# Side-chain replacements in a minibinder against a MarR-type protein

The surface covered by this binder was a largely helical, hydrophobic stretch of an HTH marR-type domain-containing protein, with polar and charged residues along its margins. The 91-residue binder laid its first helix across this surface, with further contacts from its second and third helices.

Target sequence: MEDICTIKDIYKTLYQFEKAFAECNGMTINEAMILCCLKDGEAKTAGALSEFVGLSNSRISKVINAVEGKQLICRLINPNDKRQMLFSLTPEGRACIATMQGKDLGFDNFFTNLRKCLG

Starting binder sequence: SNKLEVAAYKALGRFTNFALINIIDKGEKLIKNGEKADIKDLEDFYELFMKIFRKRKKAYEKGLGITEKEIKEGEKLLKRFKEVIEELKKN

Structure prediction before any mutation:
């Protein structure tokens, strides 16, 4: 069982990283994860995005709506299941993920703080 | 068991897996281009990610809310990261 003080430091580190990521990249880490998931060019279901990002179906829907509202992804009806939507990158979304991959994503402080927490 | 501990390691796994994917992608580009990397730095990251993975795997083995799928994804990424490091050592 991990010490409660260690767990609190992990939560602080996660919070600080989320804040730094958003400042550096102009979007949340969850939004960036959606773009990363779609960068191979394959259109994917909300369920596949939910698995990749690690969020519930209800939470992933909110993130999808945010990224779609930024015009970074688009949706189409799944030709193999007309009740499902598939999502793919727009040209703007593809440019956005390429820009993020050409720079550090704010991980340096995250790793430094994690090393301190995990001893 | 501590639900707070499990939630912390689930969130940590999400963020470190994302970081790991990006580090692997950068490492693969260095291999393709024949470029050198800071091997010591990459090995330090590998040890950190392994430490995090071991804590998540222990939670999974205790039947806490970490899934087998999450563990297999972590294993796959760490195996690939190790392969990338070993290939970069050949430069």
């Amino acid at each position: 069982m991990e010490d409660i003080c260690t767990i609190k430091d992990i939560y602080k580190t996660l919070y600080q990283f989320e804040k730094a990521f958003a400042e550096c990249n102009g979007m949340t880490i969850n939004e960036a994860m959606i773009l990363c998931c779609l960068k191979d060019g394959e259109a994917k279901t909300a369920g596949a995005l939910s698995e990749f990002v690690g969020l519930s179906n209800s939470r992933i829907s909110k993130v999808i709506n945010a990224v779609e509202g930024k015009q970074l992804i688009c949706r189409l009806i799944n030709p193999n299941d007309k009740r499902q939507m598939l999502f793919s990158l727009t040209p703007e979304g593809r440019a956005c993920i390429a820009t993020m991959q050409g720079k550090d994503l704010g991980f340096d402080n995250f790793f430094t703080n994690l090393r301190k927490c995990l001893g | 068991s501590n639900k707070l501990e499990v939630a912390a390691y689930k969130a940590l796994g999400r963020f470190t897996n994302f970081a790991l994917i990006n580090i692997i992608d950068k490492g693969e580009k260095l291999i393709k281009n024949g470029e050198k990397a800071d091997i010591k730095d990459l090995e330090d990251f590998y040890e950190l990610f392994m430490k995090i993975f071991r804590k998540r795997k222990k939670a999974y083995e205790k039947g806490l809310g970490i899934t087998e799928k999450e563990i297999k994804e972590g294993e796959k990424l760490l195996k690939r990261f190790k392969e990338v490091i070993e290939e970069l050592k050949k430069n």

All structures and outcomes described here were predicted by computation, and none was measured experimentally. Each round was compared with the working design, meaning the best design up to that point. Replacements always refer to the binder, and their contact partners to the target.

## Round 1: F15R and F18I

In helix 1, binder Phe15 lay against target Leu14, Phe17 and Phe110, while binder Phe18 filled a neighbouring patch including Phe21, Cys36 and Phe107. The variant was predicted to be a far weaker binder than the working design. Arg15 formed a salt bridge with target Glu18, but Ile18 retained only Ile29 and Met33. The ion pair probably could not repay the cost of burying charge and losing aromatic packing.

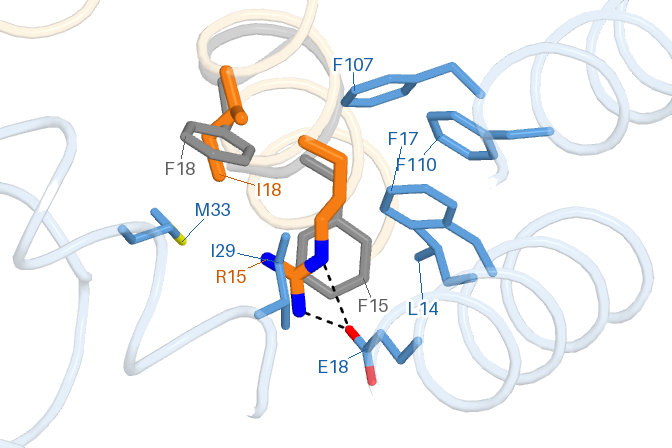
F15R and F18I are shown with old side chains in gray, new ones in orange, and target residues, including Phe17, Glu18 and Ile29, in blue. Dashes in these pictures mark polar contacts in a single prediction; the discussion ignores those that don't recur across predictions.

## Round 2: N22F and L48W

Binder Asn22 grazed target Gln101 and Leu105, and Leu48 in helix 2 met target Phe111, Leu114 and Arg115. Predicted engagement faded with these replacements. Phe22 gained packing and Trp48 kept leucine's partners, but binder residues 14 to 16 lost contacts, suggesting that the added bulk shifted helix 1.

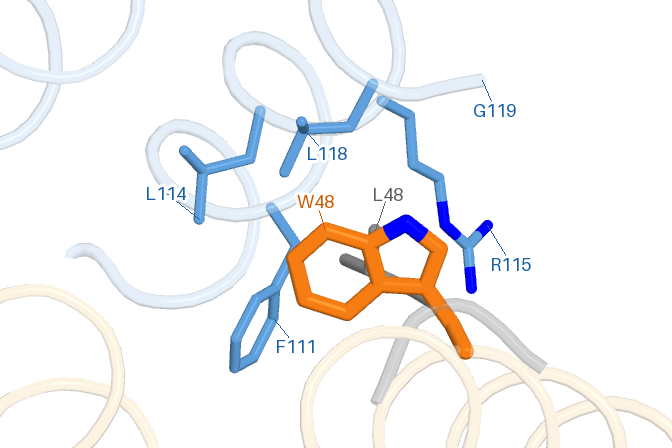
L48W is shown with target Phe111, Leu114 and Arg115.

## Round 3: E5D, D25L, F49R and I52V

Binder Glu5 touched target Ile7, Asp25 paired with Lys39, and Phe49 and Ile52 rested on Phe111 and Leu118, respectively. In the model, the variant engaged the target less strongly than the working design did. Asp5 added a hydrogen bond to the target backbone, but Leu25 gave up the salt bridge, Arg49 had no lasting partner, and Val52 hardly reached the target. Any of these losses could have contributed.

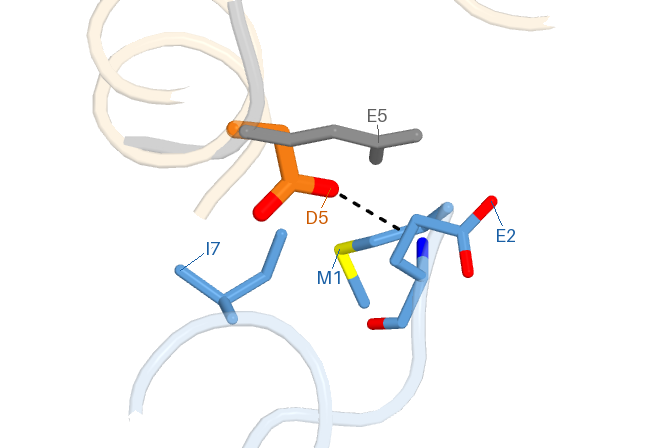
E5D is shown with target Met1, Glu2 and Ile7.

## Round 4: E5K, Y9K, R14V and A19I

Along helix 1, Glu5 touched target Ile7, Tyr9 touched Ile10, and Ala19 faced Phe107 and Phe111. Binder Arg14 hydrogen-bonded to target Asn30 and the Val53 backbone. The variant was computed to be a much weaker binder. Lys9 shifted to target Met1 and Ile19 added Phe110, while Val14 met only Met33. Valine's side chain cannot form arginine's hydrogen bonds, one plausible cost among four simultaneous changes.

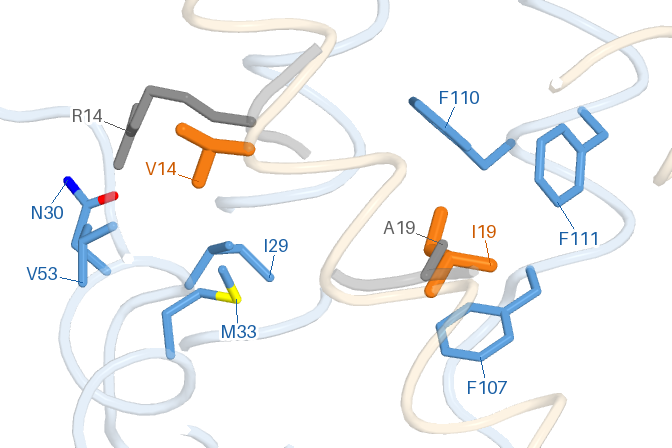
R14V and A19I are shown with target Asn30, Met33, Val53 and Phe110.

## Round 5: I21L and F45Y

Binder Ile21 leaned on target Phe52, and Phe45 in helix 2 on Phe111 and Arg115. Predicted engagement remained about steady, and neither replacement was kept. Both new residues preserved those contacts, which probably explained the tolerance. A new hydrogen bond from Tyr45 to target Asp108 brought no evident net benefit.

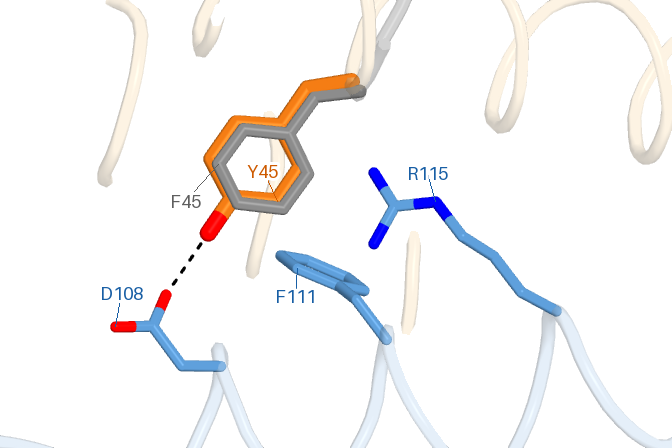
F45Y is shown with target Asp108, Phe111 and Arg115.

## Round 6: N22L and K55E

Binder Asn22 had only glancing contacts, while Lys55 in helix 2 lay against target Leu118. The modelled variant engaged the target about as strongly as the working design, which was retained. Leu22 and Glu55 merely brushed the surface, suggesting that neither position contributed much in this setting.

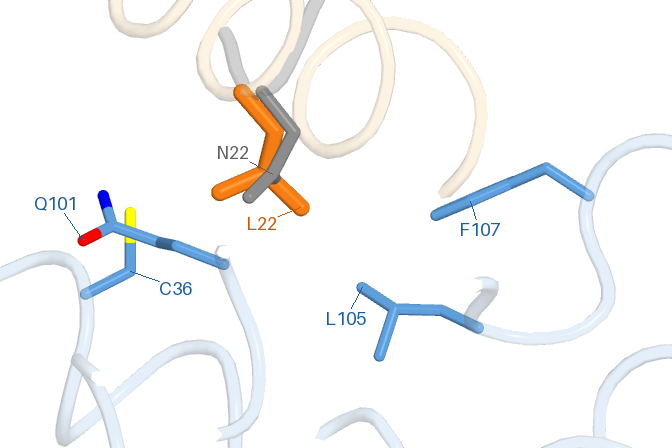
N22L is shown with target Cys36, Leu105 and Phe107.

## Round 7: A8Y and K51F

Binder Ala8 sat against target Ile7 and Tyr11, and Lys51 hydrogen-bonded to the backbone of target Leu118 and Gly119. The variant was predicted to be a far weaker binder. It could not be placed reliably on the target, so no new contacts could be read. A tyrosine ring may have been too large for the space around alanine's methyl group.

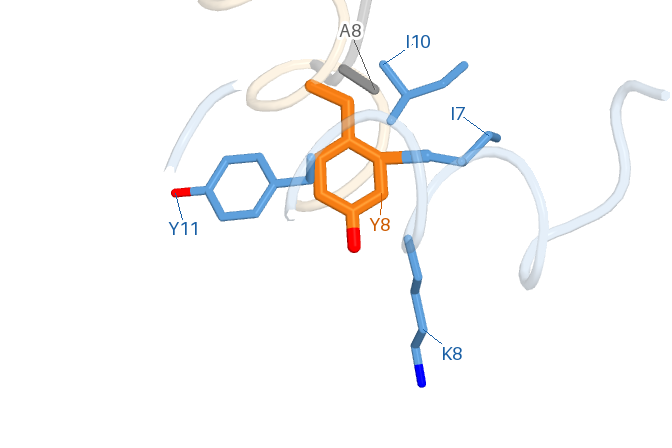
A8Y is shown with target Ile7, Ile10 and Tyr11.

## Round 8: Y9V and K69N

Binder Tyr9 covered target Ile10, and Lys69 in helix 3 formed a salt bridge with target Glu51. Computed engagement weakened. Val9 made no persistent contact, and Asn69 held Glu51 by a hydrogen bond alone. Shorter reach and the lost charge pairing were both plausible causes.

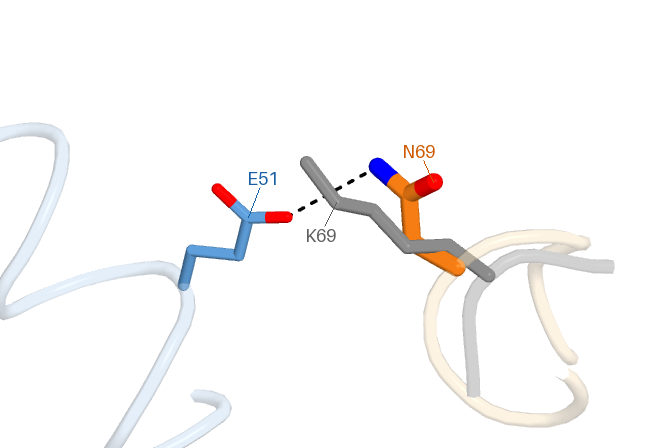
K69N is shown with target Glu51.

## Round 9: I21V and I52L

Binder Ile21 and Ile52 contacted target Phe52 and Leu118, respectively. The variant was predicted to engage the target less strongly than the working design. Both new residues kept their partners, but binder Thr16 and Ile23 lost target Phe110 and Phe111. Even conservative changes in shape may have altered how the helices sat.

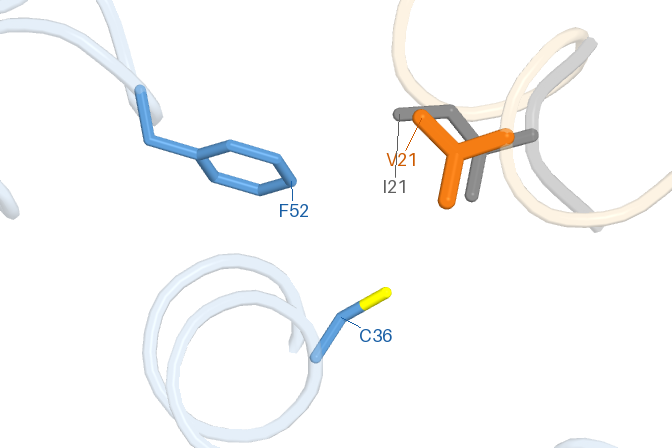
I21V is shown with target Cys36 and Phe52.

## Round 10: R14S, F15W, K26N and F45I

Binder Arg14 bonded to target Asn30 and Val53, Phe15 occupied the patch around Phe17, Lys26 paired with Asp104, and Phe45 met Phe111 and Arg115. The variant was a weaker binder in the model. Trp15 kept most of its patch, but Ser14 held only the Val53 backbone, Asn26 lost the salt bridge, and Ile45 lost Arg115. The three smaller side chains probably left too much surface unengaged.

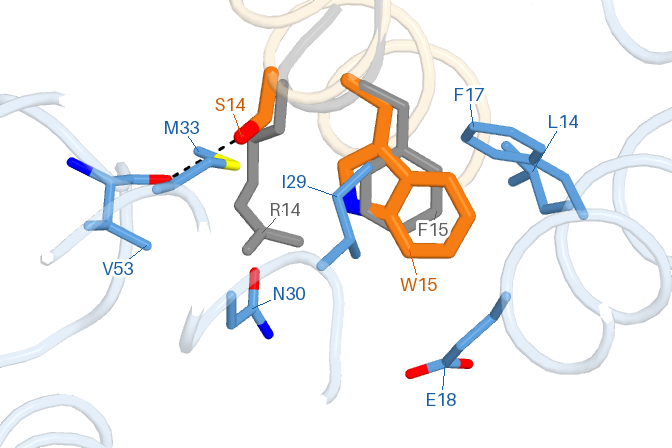
F15W and R14S are shown with target Phe17, Ile29, Asn30 and Val53.

## Round 11: N2E, E43D, L64K and G74A

None of these binder positions, spread over three helices and a loop, had a consistent target partner. Expected engagement was essentially unchanged, so the starting sequence remained the working design. Binder Glu2 reached target Met1 while the others stayed off the interface, consistent with a neutral result.

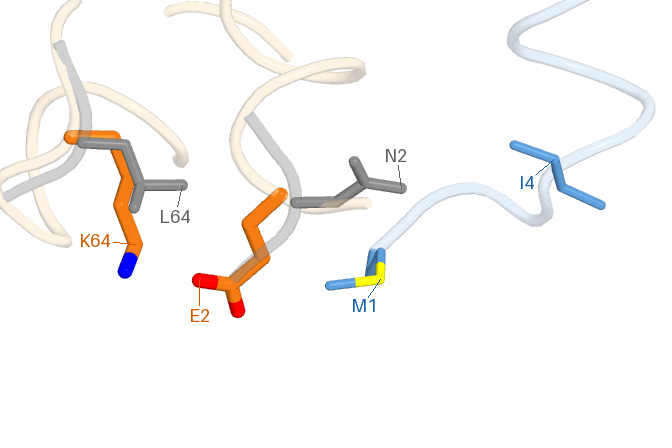
N2E and L64K are shown with target Met1 and Ile4.

## Round 12: Y9Q, L12A, K62R and K69N

Binder Tyr9 touched target Ile10, Leu12 touched Leu114, and Lys69 paired with Glu51, whereas Lys62 had no regular partner. The modelled variant engaged the target far less strongly than the working design did. All three contacts vanished or became marginal, and Arg62 added none. Round 8 had also changed positions 9 and 69, so the larger decline here hinted that Leu12 supplied important hydrophobic packing.

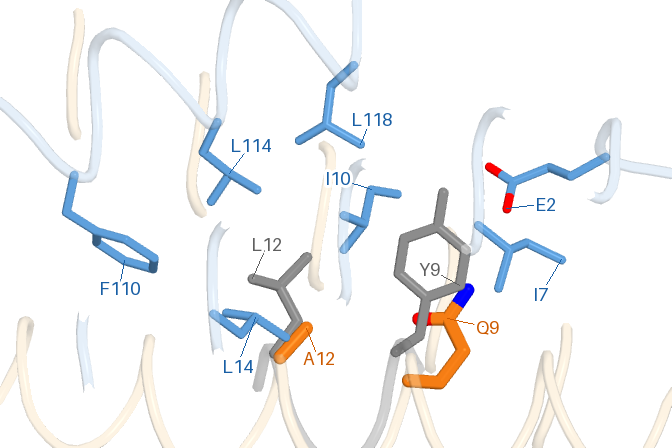
L12A and Y9Q are shown with target Ile10, Leu14 and Leu114.

## Round 13: N2E, A11E, F45W and K51F

Binder Asn2 had no stable contact, and Ala11 skimmed target Leu14. In helix 2, Phe45 met target Phe111 and Arg115, and Lys51 bonded to the target's C-terminal backbone. The variant was predicted to be a stronger binder, and all four replacements entered the working design.

Binder Glu2 and Glu11 now lay against target Met1 and Leu14, Trp45 against Asp108 and Phe111, and Phe51 against Leu118. Broader packing around the edges probably helped, although no single replacement could be credited. The presence of K51F here also pointed to A8Y as the likelier problem in round 7.

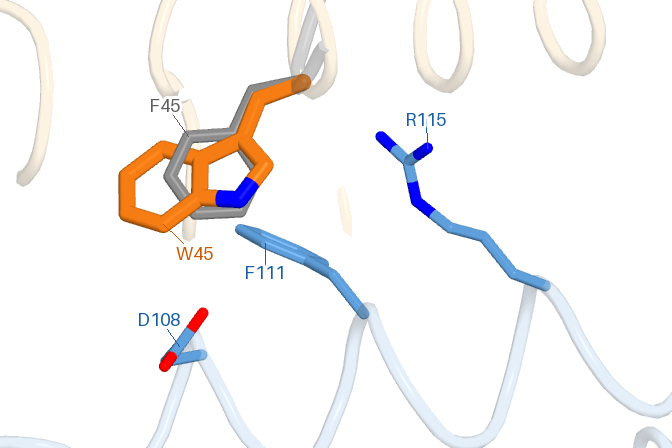
F45W is shown with target Asp108, Phe111 and Arg115.

## Round 14: R14F and K55L

Binder Arg14 still bonded to target Asn30 and Val53 and lay along the Gly54–Leu55 loop, while binder Lys55 now paired with target Glu2. Predicted engagement fell sharply. Phe14 contacted target Ile29, Asn30, Met33 and Val53 without hydrogen bonding, and binder Leu55 scarcely reached Leu118. Hydrophobic contact apparently could not substitute for the lost polar interactions.

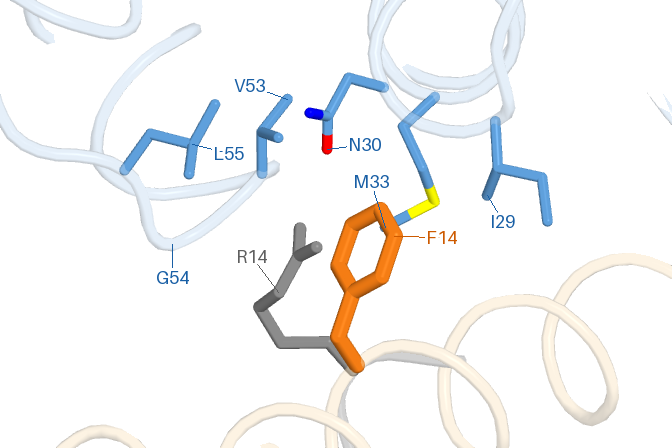
R14F is shown with target Ile29, Asn30, Met33 and Val53.

## Round 15: F18Y and F49N

Binder Phe18 nestled among target Phe21, Ile29, Ala32, Met33, Cys36 and Phe107, and binder Phe49 touched Phe111. In the model, the variant engaged the target more strongly than the working design did, and both replacements were carried forward.

Tyr18 and Asn49 kept the same partners, so their own contacts did not explain the gain. Elsewhere, binder Thr16, Ile21 and Lys29 picked up target Phe110, Cys36 and Gln101, respectively, perhaps reflecting a better seating of helix 1.

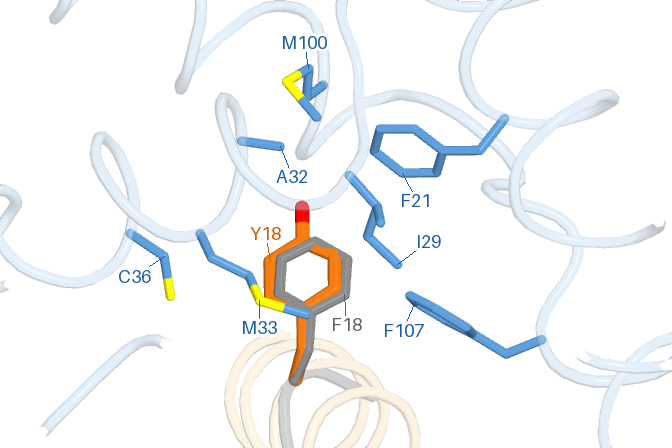
F18Y is shown with target Phe21, Ile29, Met33, Cys36 and Phe107.

## Round 16: S1M, I21V, W45N and L48Q

Binder Ser1 grazed target Met1, Ile21 met Cys36 and Phe52, and Trp45 and Leu48 both covered Phe111. The variant was computed to be a weaker binder. The new methionine reached target Ile4 and Ile7, and Gln48 retained Phe111, but Val21 lost Cys36 and Asn45 lost Phe111. Thinner hydrophobic cover probably outweighed the added terminal contacts.

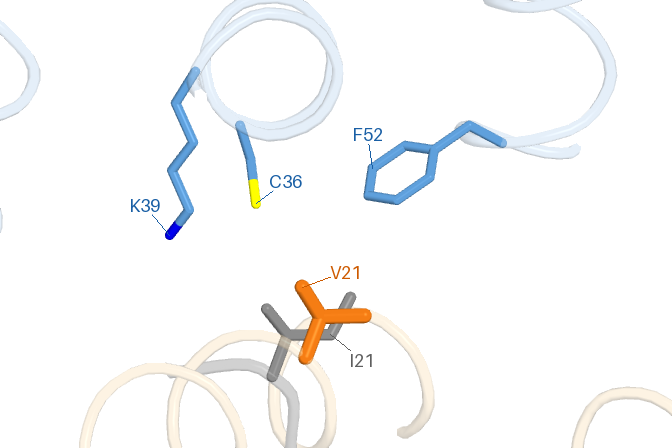
I21V is shown with target Cys36, Lys39 and Phe52.

## Round 17: E11W and N49L

Binder Glu11 rested on target Tyr11 and Leu14, and binder Asn49 on Phe111. Modelled engagement dropped steeply. Both new residues kept those partners, leaving the cause unclear. Binder Ala8 and Tyr9 lost contacts, however, so the bulky tryptophan may have displaced the start of helix 1.

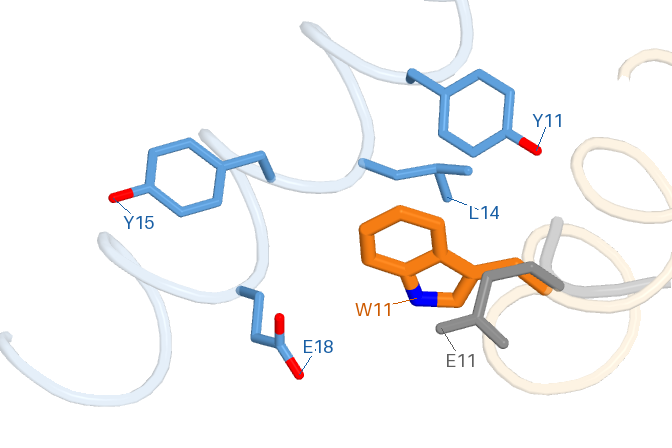
E11W is shown with target Tyr11, Leu14, Tyr15 and Glu18.

## Round 18: A8R and I23V

Binder Ala8 fitted against target Ile10 and Tyr11, with a backbone hydrogen bond to the latter, and Ile23 touched Phe107 and Phe111. The variant was predicted to engage the target far less strongly than the working design. Arg8 contacted only target Ile7, and Val23 hardly reached either ring. As in round 7, a large residue at position 8 probably prevented close approach, though lost packing at position 23 may also have mattered.

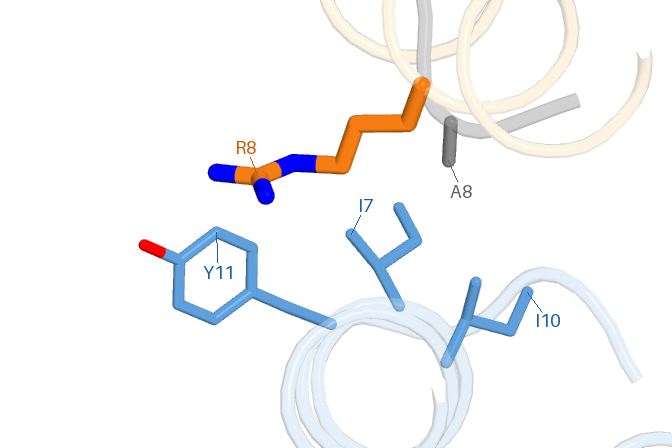
A8R is shown with target Ile7, Ile10 and Tyr11.

## The final design and the target's preferences

The best design overall came from round 15 and carried N2E, A11E, F18Y, F45W, F49N and K51F. Its interface was modelled with confidence, and its predicted binding was far better than that of the start.

Final binder sequence: SEKLEVAAYKELGRFTNYALINIIDKGEKLIKNGEKADIKDLEDWYELNMFIFRKRKKAYEKGLGITEKEIKEGEKLLKRFKEVIEELKKN

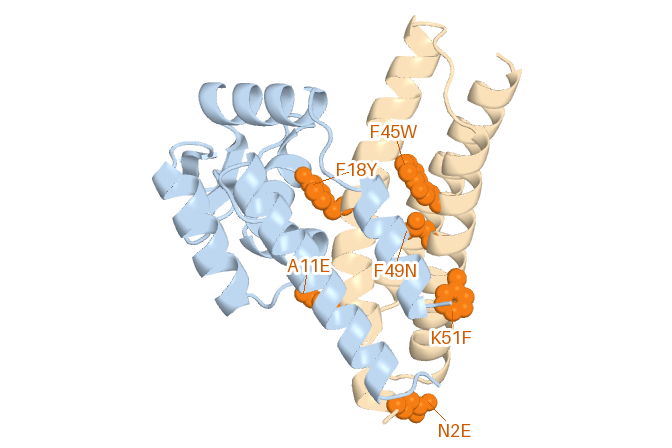
The final complex is shown with the target in pale blue, the binder in pale orange, and side chains that differ from the start as orange spheres.

Because replacements came in groups, preferences at single positions remained inferences. The predictions favored a binder whose first helix carried the interface, with aromatic residues at 15 and 18 in the target's hydrophobic centre, supported by Tyr9, Leu12 and aliphatic side chains larger than valine at 21 and 23. They also favored a small alanine at 8, close against target Tyr11, and arginine at 14 to bond with target Asn30 and Val53.

In helix 2, the favored arrangement placed an aromatic residue at 45 and leucine at 48 over target Phe111, with binder Phe51 and Ile52 against target Leu118. Binder positions 11 and 49 accommodated polar side chains, and Asp25 and Lys69 supplied salt bridges to target Lys39 and Glu51. The predictions argued against bulk at position 8, tryptophan at 11 or 48, charge at 15, trimming the central hydrophobic side chains, and trading established polar contacts for hydrophobic ones.